The target is a HigA family antidote from Pseudomonadota, the antitoxin half of a bacterial toxin–antitoxin module. The site is a partly hydrophobic helical surface with an adjoining loop near the N-terminus, and the binder is a nanobody.

Target sequence: MSNSLIIKTITEDTTMMHSYPHPGEILKETVFTPLHLSVTDAAERLSMSRVALSRVLNGKAGISPDLALRLEKAGVSTARFWINLQANYDLWLARQHEQPSVRPLQATAA

Starting nanobody: AVQLQASGGGFVQPGGSLRLSCAASGFTGTYQVDNWFRQAPGKEREFVSEIRGTSGITYYADSVKGRFTISRDNSKNTVYLQMNSLRAEDTATYYCAKQVFDITTLEFTTYWGQGTQVTVSS

The predicted pose of the binder on its target:
Amino acid sequence: MSNSLIIKTITEDTTMMHSYPHPGEILKETVFTPLHLSVTDAAERLSMSRVALSRVLNGKAGISPDLALRLEKAGVSTARFWINLQANYDLWLARQHEQPSVRPLQATAA
Amino acid sequence: AVQLQASGGGFVQPGGSLRLSCAASGFTGTYQVDNWFRQAPGKEREFVSEIRGTSGITYYADSVKGRFTISRDNSKNTVYLQMNSLRAEDTATYYCAKQVFDITTLEFTTYWGQGTQVTVSS
């Protein structure tokens, strides 16, 4: 009963995450590990250096739009999926620091 | 239906140890993060520990580093928190949580278990 009740708070859950995983971690855990891909062979197939791919998988670099398109061409989800995942991480990361004061761009409704 | 059941709380003297368990069932996502949080009365819920993905990388709040250890037994779908050198300030309700990535919605969902009470008092 209790666990089912807690599921109802899904919208709070994205703002309550302690940490959001880097998109490279998701790529590693959902694609590389299950398929037993070597970084060297995958980098060759993706037409990128091993070092560049390794940086992504180790959270040192983001998933670029070019990489997202190549993953799509390689049959690994869609480019939109990877771009959205990267955007979610970037937004979470930006939320970890306070933003300056900002005034509305839209007029206040009366 | 998914379920998280936290257990193992109790009364313990300062310096003592407890082991919390979080049994999970019904979870199907390919990427999951298991968390422990705690909340003392009148205070905000605070992060305690997490263990990520299949790699098992762990993180700890500074207040518990070196005293608490998170671990996972995948054969039992259970996550543990070994709490050693307990102090009065560790008194709280401890909650396990699981964050599950859904590849069809591209969203993480956080599921919370019911709490288990830990009381550290002489």

Numbering is sequential along each chain, with no antibody scheme. At the outset, the nanobody's CDR1 and CDR2 cover target Ser19, Pro21, Glu25, Ile26 and Glu29, CDR3 reaches from Met17 across to Phe81, and the framework meets His18. All structures here are computed, and the effect of each substitution is inferred from a predicted interface, not measured.

## Variant 1: L106A

Leu106 in CDR3 rests against target Phe81. With alanine in its place, the modelled interface improves, and this variant becomes the incumbent. The pose shifts: Ala106 packs against target Leu85 as well as Phe81, and its backbone hydrogen-bonds to Asn88. The shorter side chain probably lets the main chain settle closer to the helix.

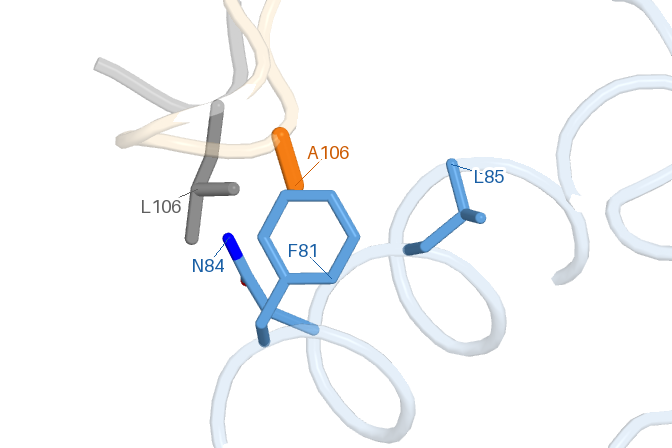
L106A beside target Phe81, Asn84 and Leu85, with the old side chain gray, the new one orange and target residues blue. Throughout, dashed lines are the polar contacts of just the one model drawn; the text follows the consensus of the predictions, so the two can differ.

## Variant 2: T54P and I103E

Thr54 in CDR2 hydrogen-bonds to target Glu29 through both backbone and side chain, while Ile103 in CDR3 only grazes Phe81. The pair is predicted to be beneficial and is carried forward. Pro54, which has neither an amide hydrogen nor a hydroxyl, packs against Glu29 instead, and Glu103 stays peripheral. Binder Ser55 adds a hydrogen bond to Glu29, Tyr31 trades packing on target Glu25 for Thr30, and Arg45 meets target Met16. Proline may help set the CDR2 turn, but the two contributions cannot be separated.

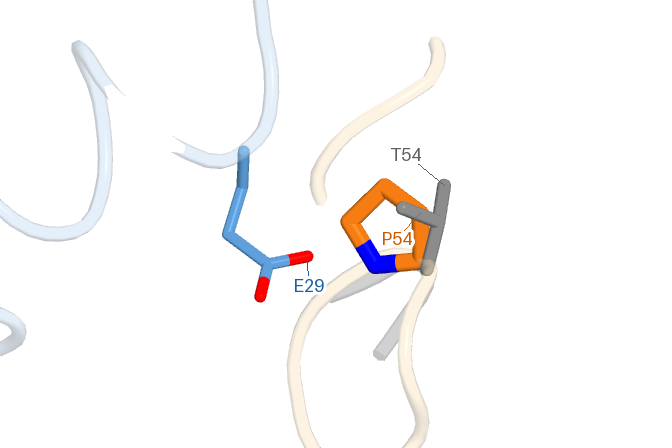
T54P beside target Glu29, with the old binder laid onto the new pose.

## Variant 3: E50R and R52T

Both CDR2 residues hydrogen-bond to target Ser19, and Arg52 also packs against Pro21 and Glu25, forming a salt bridge with the latter. Together the substitutions are predicted to be neutral, so the incumbent stays. Arg50 engages the side chain and backbone of Ser19, Thr52 hydrogen-bonds to Glu25, and binder Arg45 leaves target Met16. The new polar contacts plausibly make up for the lost salt bridge.

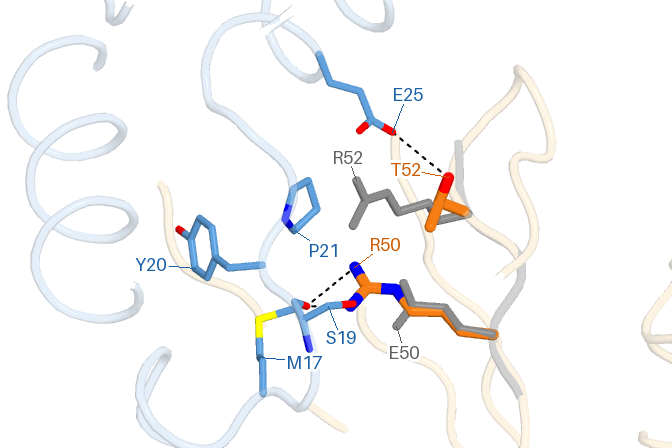
E50R and R52T with target Met17, Ser19, Tyr20, Pro21 and Glu25.

## Variant 4: D102S

Asp102 in CDR3 has only marginal contact with target Phe81. Serine is predicted to improve binding and joins the incumbent. It is just as peripheral, although binder Val33 now packs against target Met17. The local contacts do not explain the gain; a small, uncharged residue may simply suit the loop.

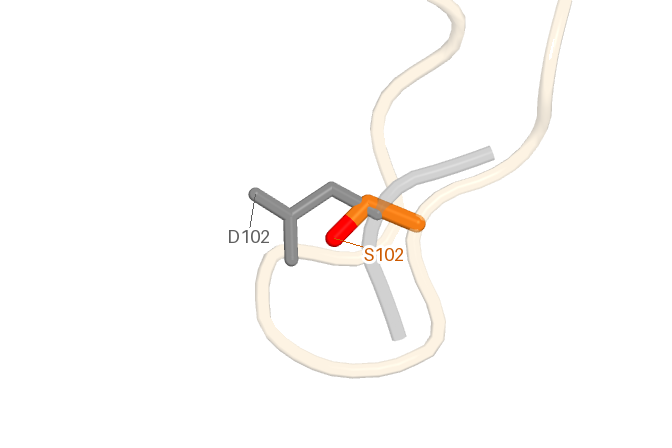
D102S, with no target residue close enough to be drawn.

## Variant 5: A106G

Ala106 now nestles against target Phe81, Asn84 and Leu85, its backbone bonded to Asn88. On changing it to glycine, the modelled interface deteriorates, so alanine stays. Gly106 only skims the surface, the Asn88 bond disappears, and binder Val33 loses target Met17. The methyl group likely supplies packing while keeping the backbone less flexible.

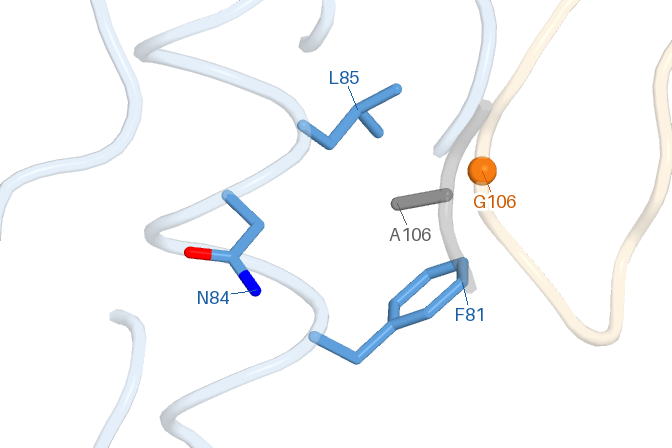
A106G beside target Phe81, Asn84 and Leu85.

## Variant 6: S102F

Ser102 lies at the edge of the interface, just brushing target Phe81. The phenylalanine variant is a poorer predicted binder and is dropped. The ring finds no consistent partner on the target, and the pose shifts, suggesting that bulk here disturbs CDR3 and offers nothing in return.

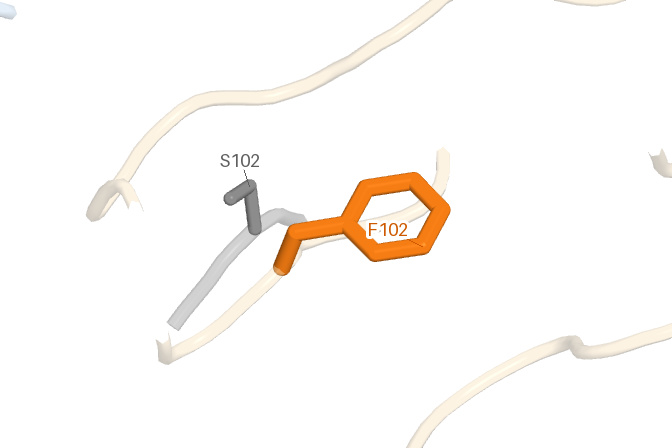
S102F, with the old binder laid onto the new pose and no target residue near enough to draw.

## Variant 7: E103F

Binder Glu103 scarcely reaches target Phe81. Phenylalanine leaves the modelled interface about as good as before and is not adopted. Its ring does pack against target Thr30 and Phe81, so added contact does not necessarily make a better design.

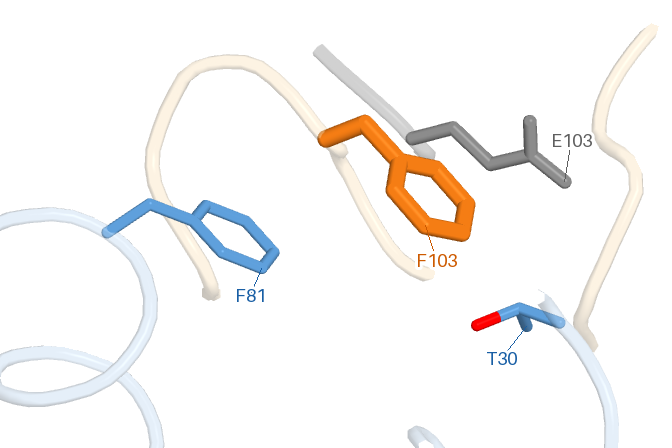
E103F beside target Thr30 and Phe81.

## Variant 8: R52Y and T110K

Binder Arg52 hydrogen-bonds to target Ser19, lies against Pro21 and pairs with Glu25, whereas Thr110 in CDR3 merely grazes Asp13. This combination is predicted to destabilize the complex severely and is discarded. Tyr52 keeps only the Pro21 packing, and Lys110 brushes target Glu12 and Met16. Binder Glu50 switches from the side chain of Ser19 to its backbone, and Tyr59 packs against that serine. Disruption of the polar network, without the compensation seen in variant 3, is a likely cause, though T110K may contribute.

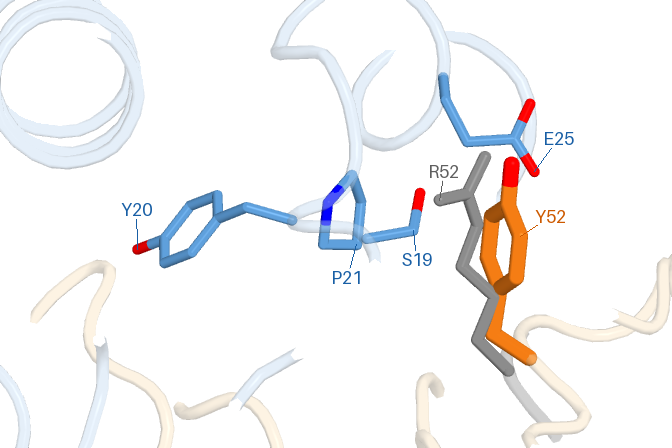
R52Y with target Ser19, Tyr20, Pro21 and Glu25.

## Variant 9: A106T

Threonine replaces the alanine that sits against target Phe81, Asn84 and Leu85. The substitution is predicted to be deleterious, and the incumbent stands. Thr106 keeps the backbone bond to target Asn88 and adds a side-chain one, but gives up Leu85. Binder Arg52 and Ile57 gain packing on target Glu25, while Val33 loses target Met17 and Phe101 loses target Ile26. The branched side chain seems to cost more in fit than its hydrogen bond returns.

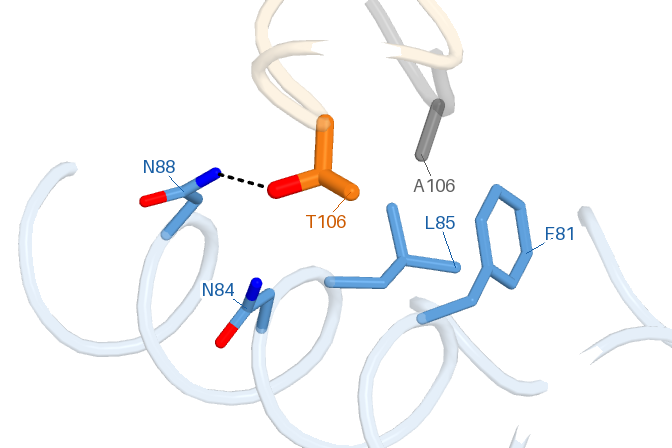
A106T beside target Phe81, Asn84, Leu85 and Asn88.

## Variant 10: A106L

The original leucine returns in place of Ala106, which contacts target Phe81, Asn84, Leu85 and Asn88. It is predicted to impair binding and is not kept. The Asn88 backbone bond survives, but Leu106 lies against target Arg80 and Asn84, without the packing on Phe81 and Leu85. Binder Val33 also loses target Pro21, and Phe101 loses target Ile26, although Ile57 reaches target Glu25. Leucine appears too large to sit where alanine does.

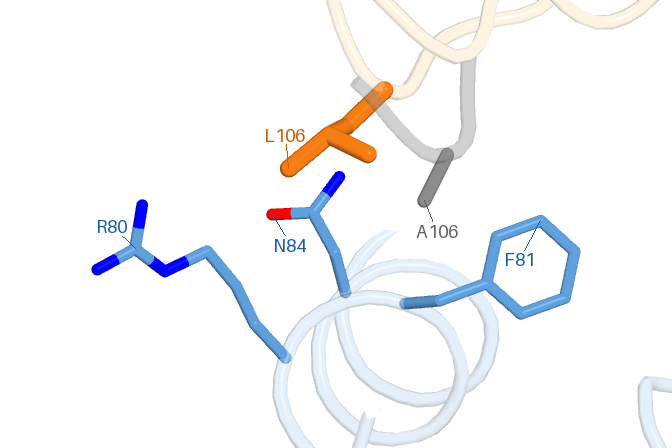
A106L with target Arg80, Phe81 and Asn84, the old binder laid onto the new pose.

## Variant 11: T104S and E107R

In CDR3, Thr104 lightly touches target Phe81, and Glu107 does the same at Asn88. The double substitution gives a poorer predicted binder and is set aside. Ser104 has no persistent contact, Arg107 only skirts target Ile10 and Asn88, and binder Val33 loses target Met17. These small changes neither explain the result well nor show which substitution is responsible.

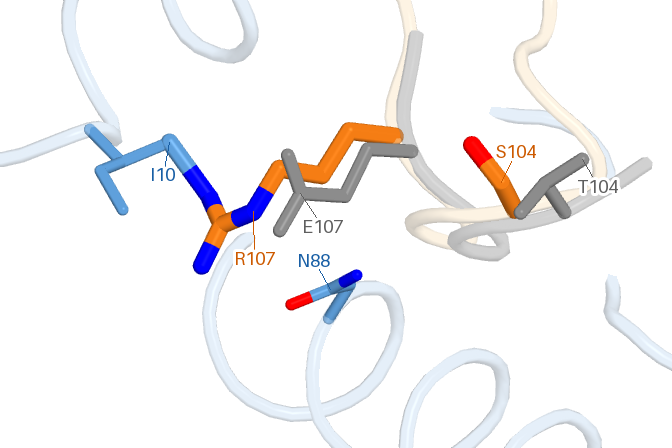
E107R and T104S with target Ile10 and Asn88.

## Variant 12: F101L

Phe101 in CDR3 packs against the hydrophobic patch of target Ile26, Phe81 and Leu85. Leucine is predicted to stabilize the complex, making this the new incumbent. Leu101 retains Ile26 and Leu85 but releases Phe81. Binder Glu107 gains a hydrogen bond to target Asn88 and Ile57 packs against target Glu25, while Val33 leaves target Met17. A smaller hydrophobe may let the neighbouring loops seat more comfortably.

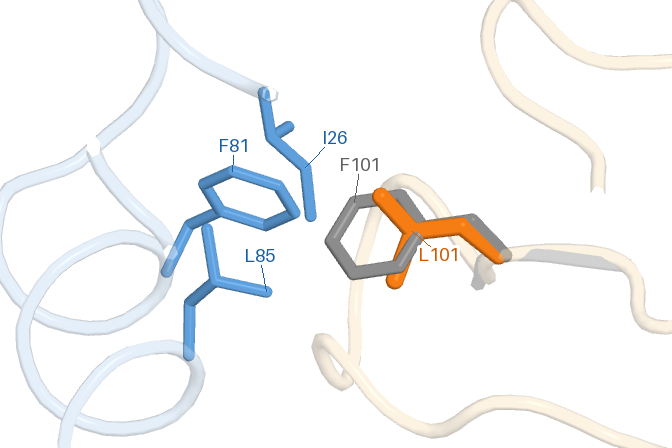
F101L with target Ile26, Phe81 and Leu85, the old binder laid onto the new pose.

## Variant 13: S55A

Ser55 in CDR2 holds target Glu29 through both its backbone and its hydroxyl. Alanine is predicted to be neutral, and serine remains. Ala55 keeps the backbone bond and packs against Glu29, while binder Ile57 slips off target Glu25. The hydroxyl therefore looks dispensable, perhaps because water can readily replace it.

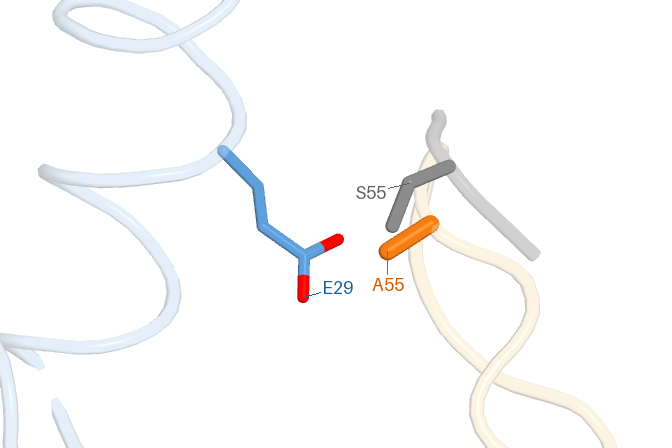
S55A beside target Glu29.

## Variant 14: E50D and F108L

Binder Glu50 hydrogen-bonds to target Ser19, and Phe108 in CDR3 spans target Met17, Tyr20, Pro21 and Ile26. With both side chains trimmed, the modelled interface deteriorates sharply, and the variant is rejected. Asp50 makes no lasting contact, and Leu108 keeps only Tyr20 and Pro21. Binder Val33 and Arg52 lose Pro21 and Leu101 loses target Leu85, although Trp112 gains a hydrogen bond to target Glu12. Aspartate is probably too short and leucine too small, but either or both could account for the loss.

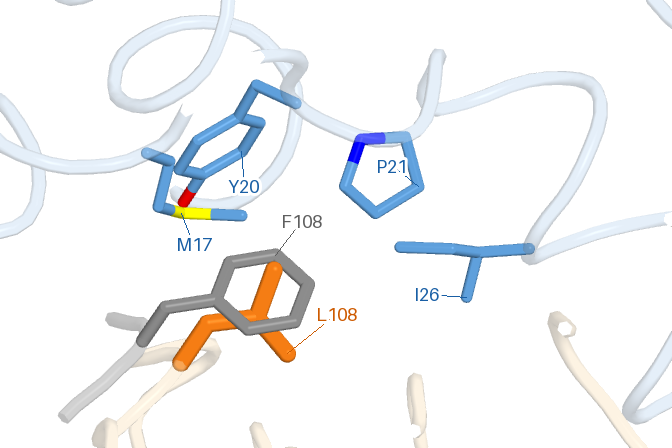
F108L with target Met17, Tyr20, Pro21 and Ile26.

## Variant 15: E107T

In the incumbent, Glu107 hydrogen-bonds to target Asn88. Threonine is predicted neither to improve nor to impair binding appreciably, so glutamate stays. Thr107 hardly reaches Asn88, which suggests that this side-chain bond contributes little.

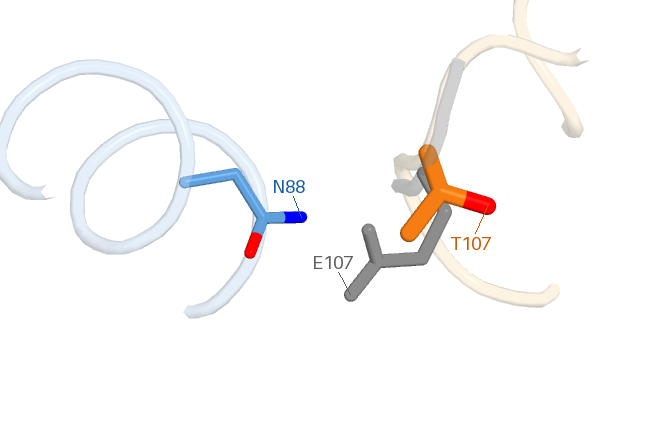
E107T beside target Asn88.

## Variant 16: I57T and E103S

Ile57 in CDR2 leans on target Glu25, while binder Glu103 grazes target Ser77 and Phe81. The variant is a comparable predicted binder and does not displace the incumbent. Thr57 has only glancing contact with target Glu29, and Ser103 remains at the rim. Neither position appears to bear much load.

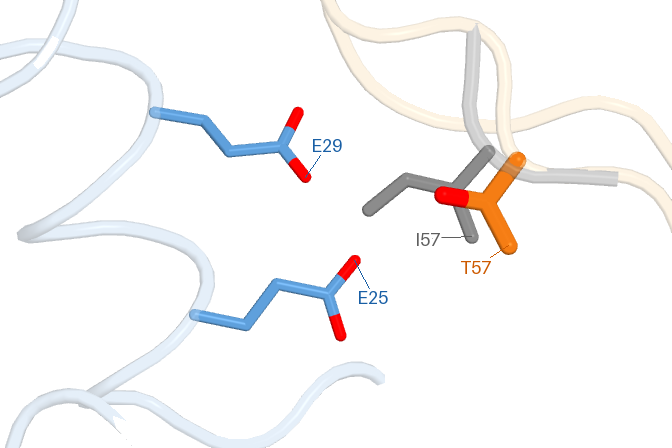
I57T with target Glu25 and Glu29.

## Variant 17: E103F and Y111F

Both CDR3 residues are peripheral, Glu103 near target Ser77 and Phe81, and Tyr111 near target Ile10. The pair is predicted to be neutral and is not carried forward. Phe103 again packs against target Thr30 and Phe81, and Phe111 has no stable contact. As in variant 7, extra packing at this edge seems to add little.

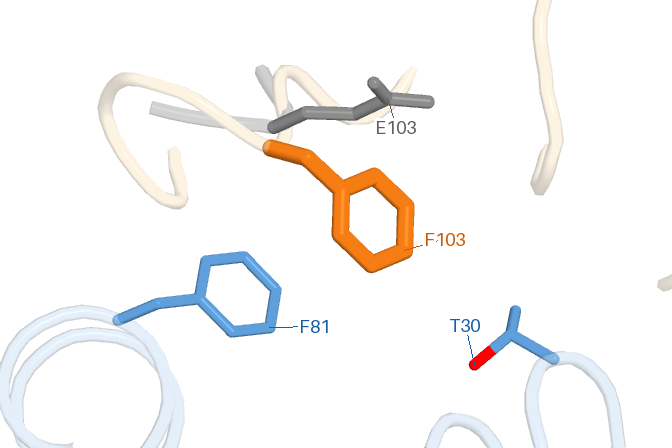
E103F with target Thr30 and Phe81.

## The final design and what the target favors

The best design is variant 12, carrying T54P, F101L, D102S, I103E and L106A. It is a far better predicted binder than the starting nanobody, and its interface is modelled with confidence.

Final nanobody: AVQLQASGGGFVQPGGSLRLSCAASGFTGTYQVDNWFRQAPGKEREFVSEIRGPSGITYYADSVKGRFTISRDNSKNTVYLQMNSLRAEDTATYYCAKQVLSETTAEFTTYWGQGTQVTVSS

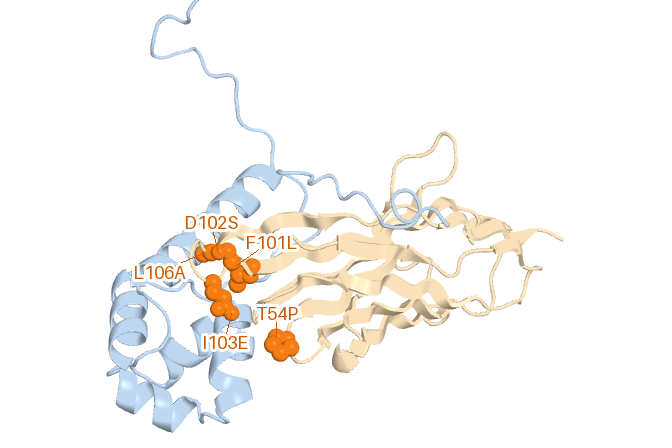
The final complex, with the target pale blue, the binder pale orange and the side chains that differ from the start as orange spheres.

The predictions favor a CDR3 that fits closely against the target helices. Binder position 106 does best with alanine, which packs against target Phe81, Asn84 and Leu85 while its backbone bonds to Asn88; glycine, threonine and leucine all fare worse. Leucine is preferred to phenylalanine at 101, facing target Ile26 and Leu85, and serine to aspartate or phenylalanine at 102.

Across the rest of the site, the favored design keeps aromatic Tyr31 and Phe108 over target Pro21 and Ile26, and framework Phe37 and Phe47 against target His18. Long, charged side chains at binder positions 50 and 52 engage target Ser19 and Glu25, although an arginine–threonine pair serves about as well. Pro54 and the backbone at 55 meet target Glu29.

The side chains at binder positions 55, 57, 103 and 111 show some latitude, as does 107 for threonine. The models argue against bulk at 102 and 106, and most strongly against changes that thin the contacts around target Ser19 and Pro21, though the evidence for that last point comes only from paired substitutions.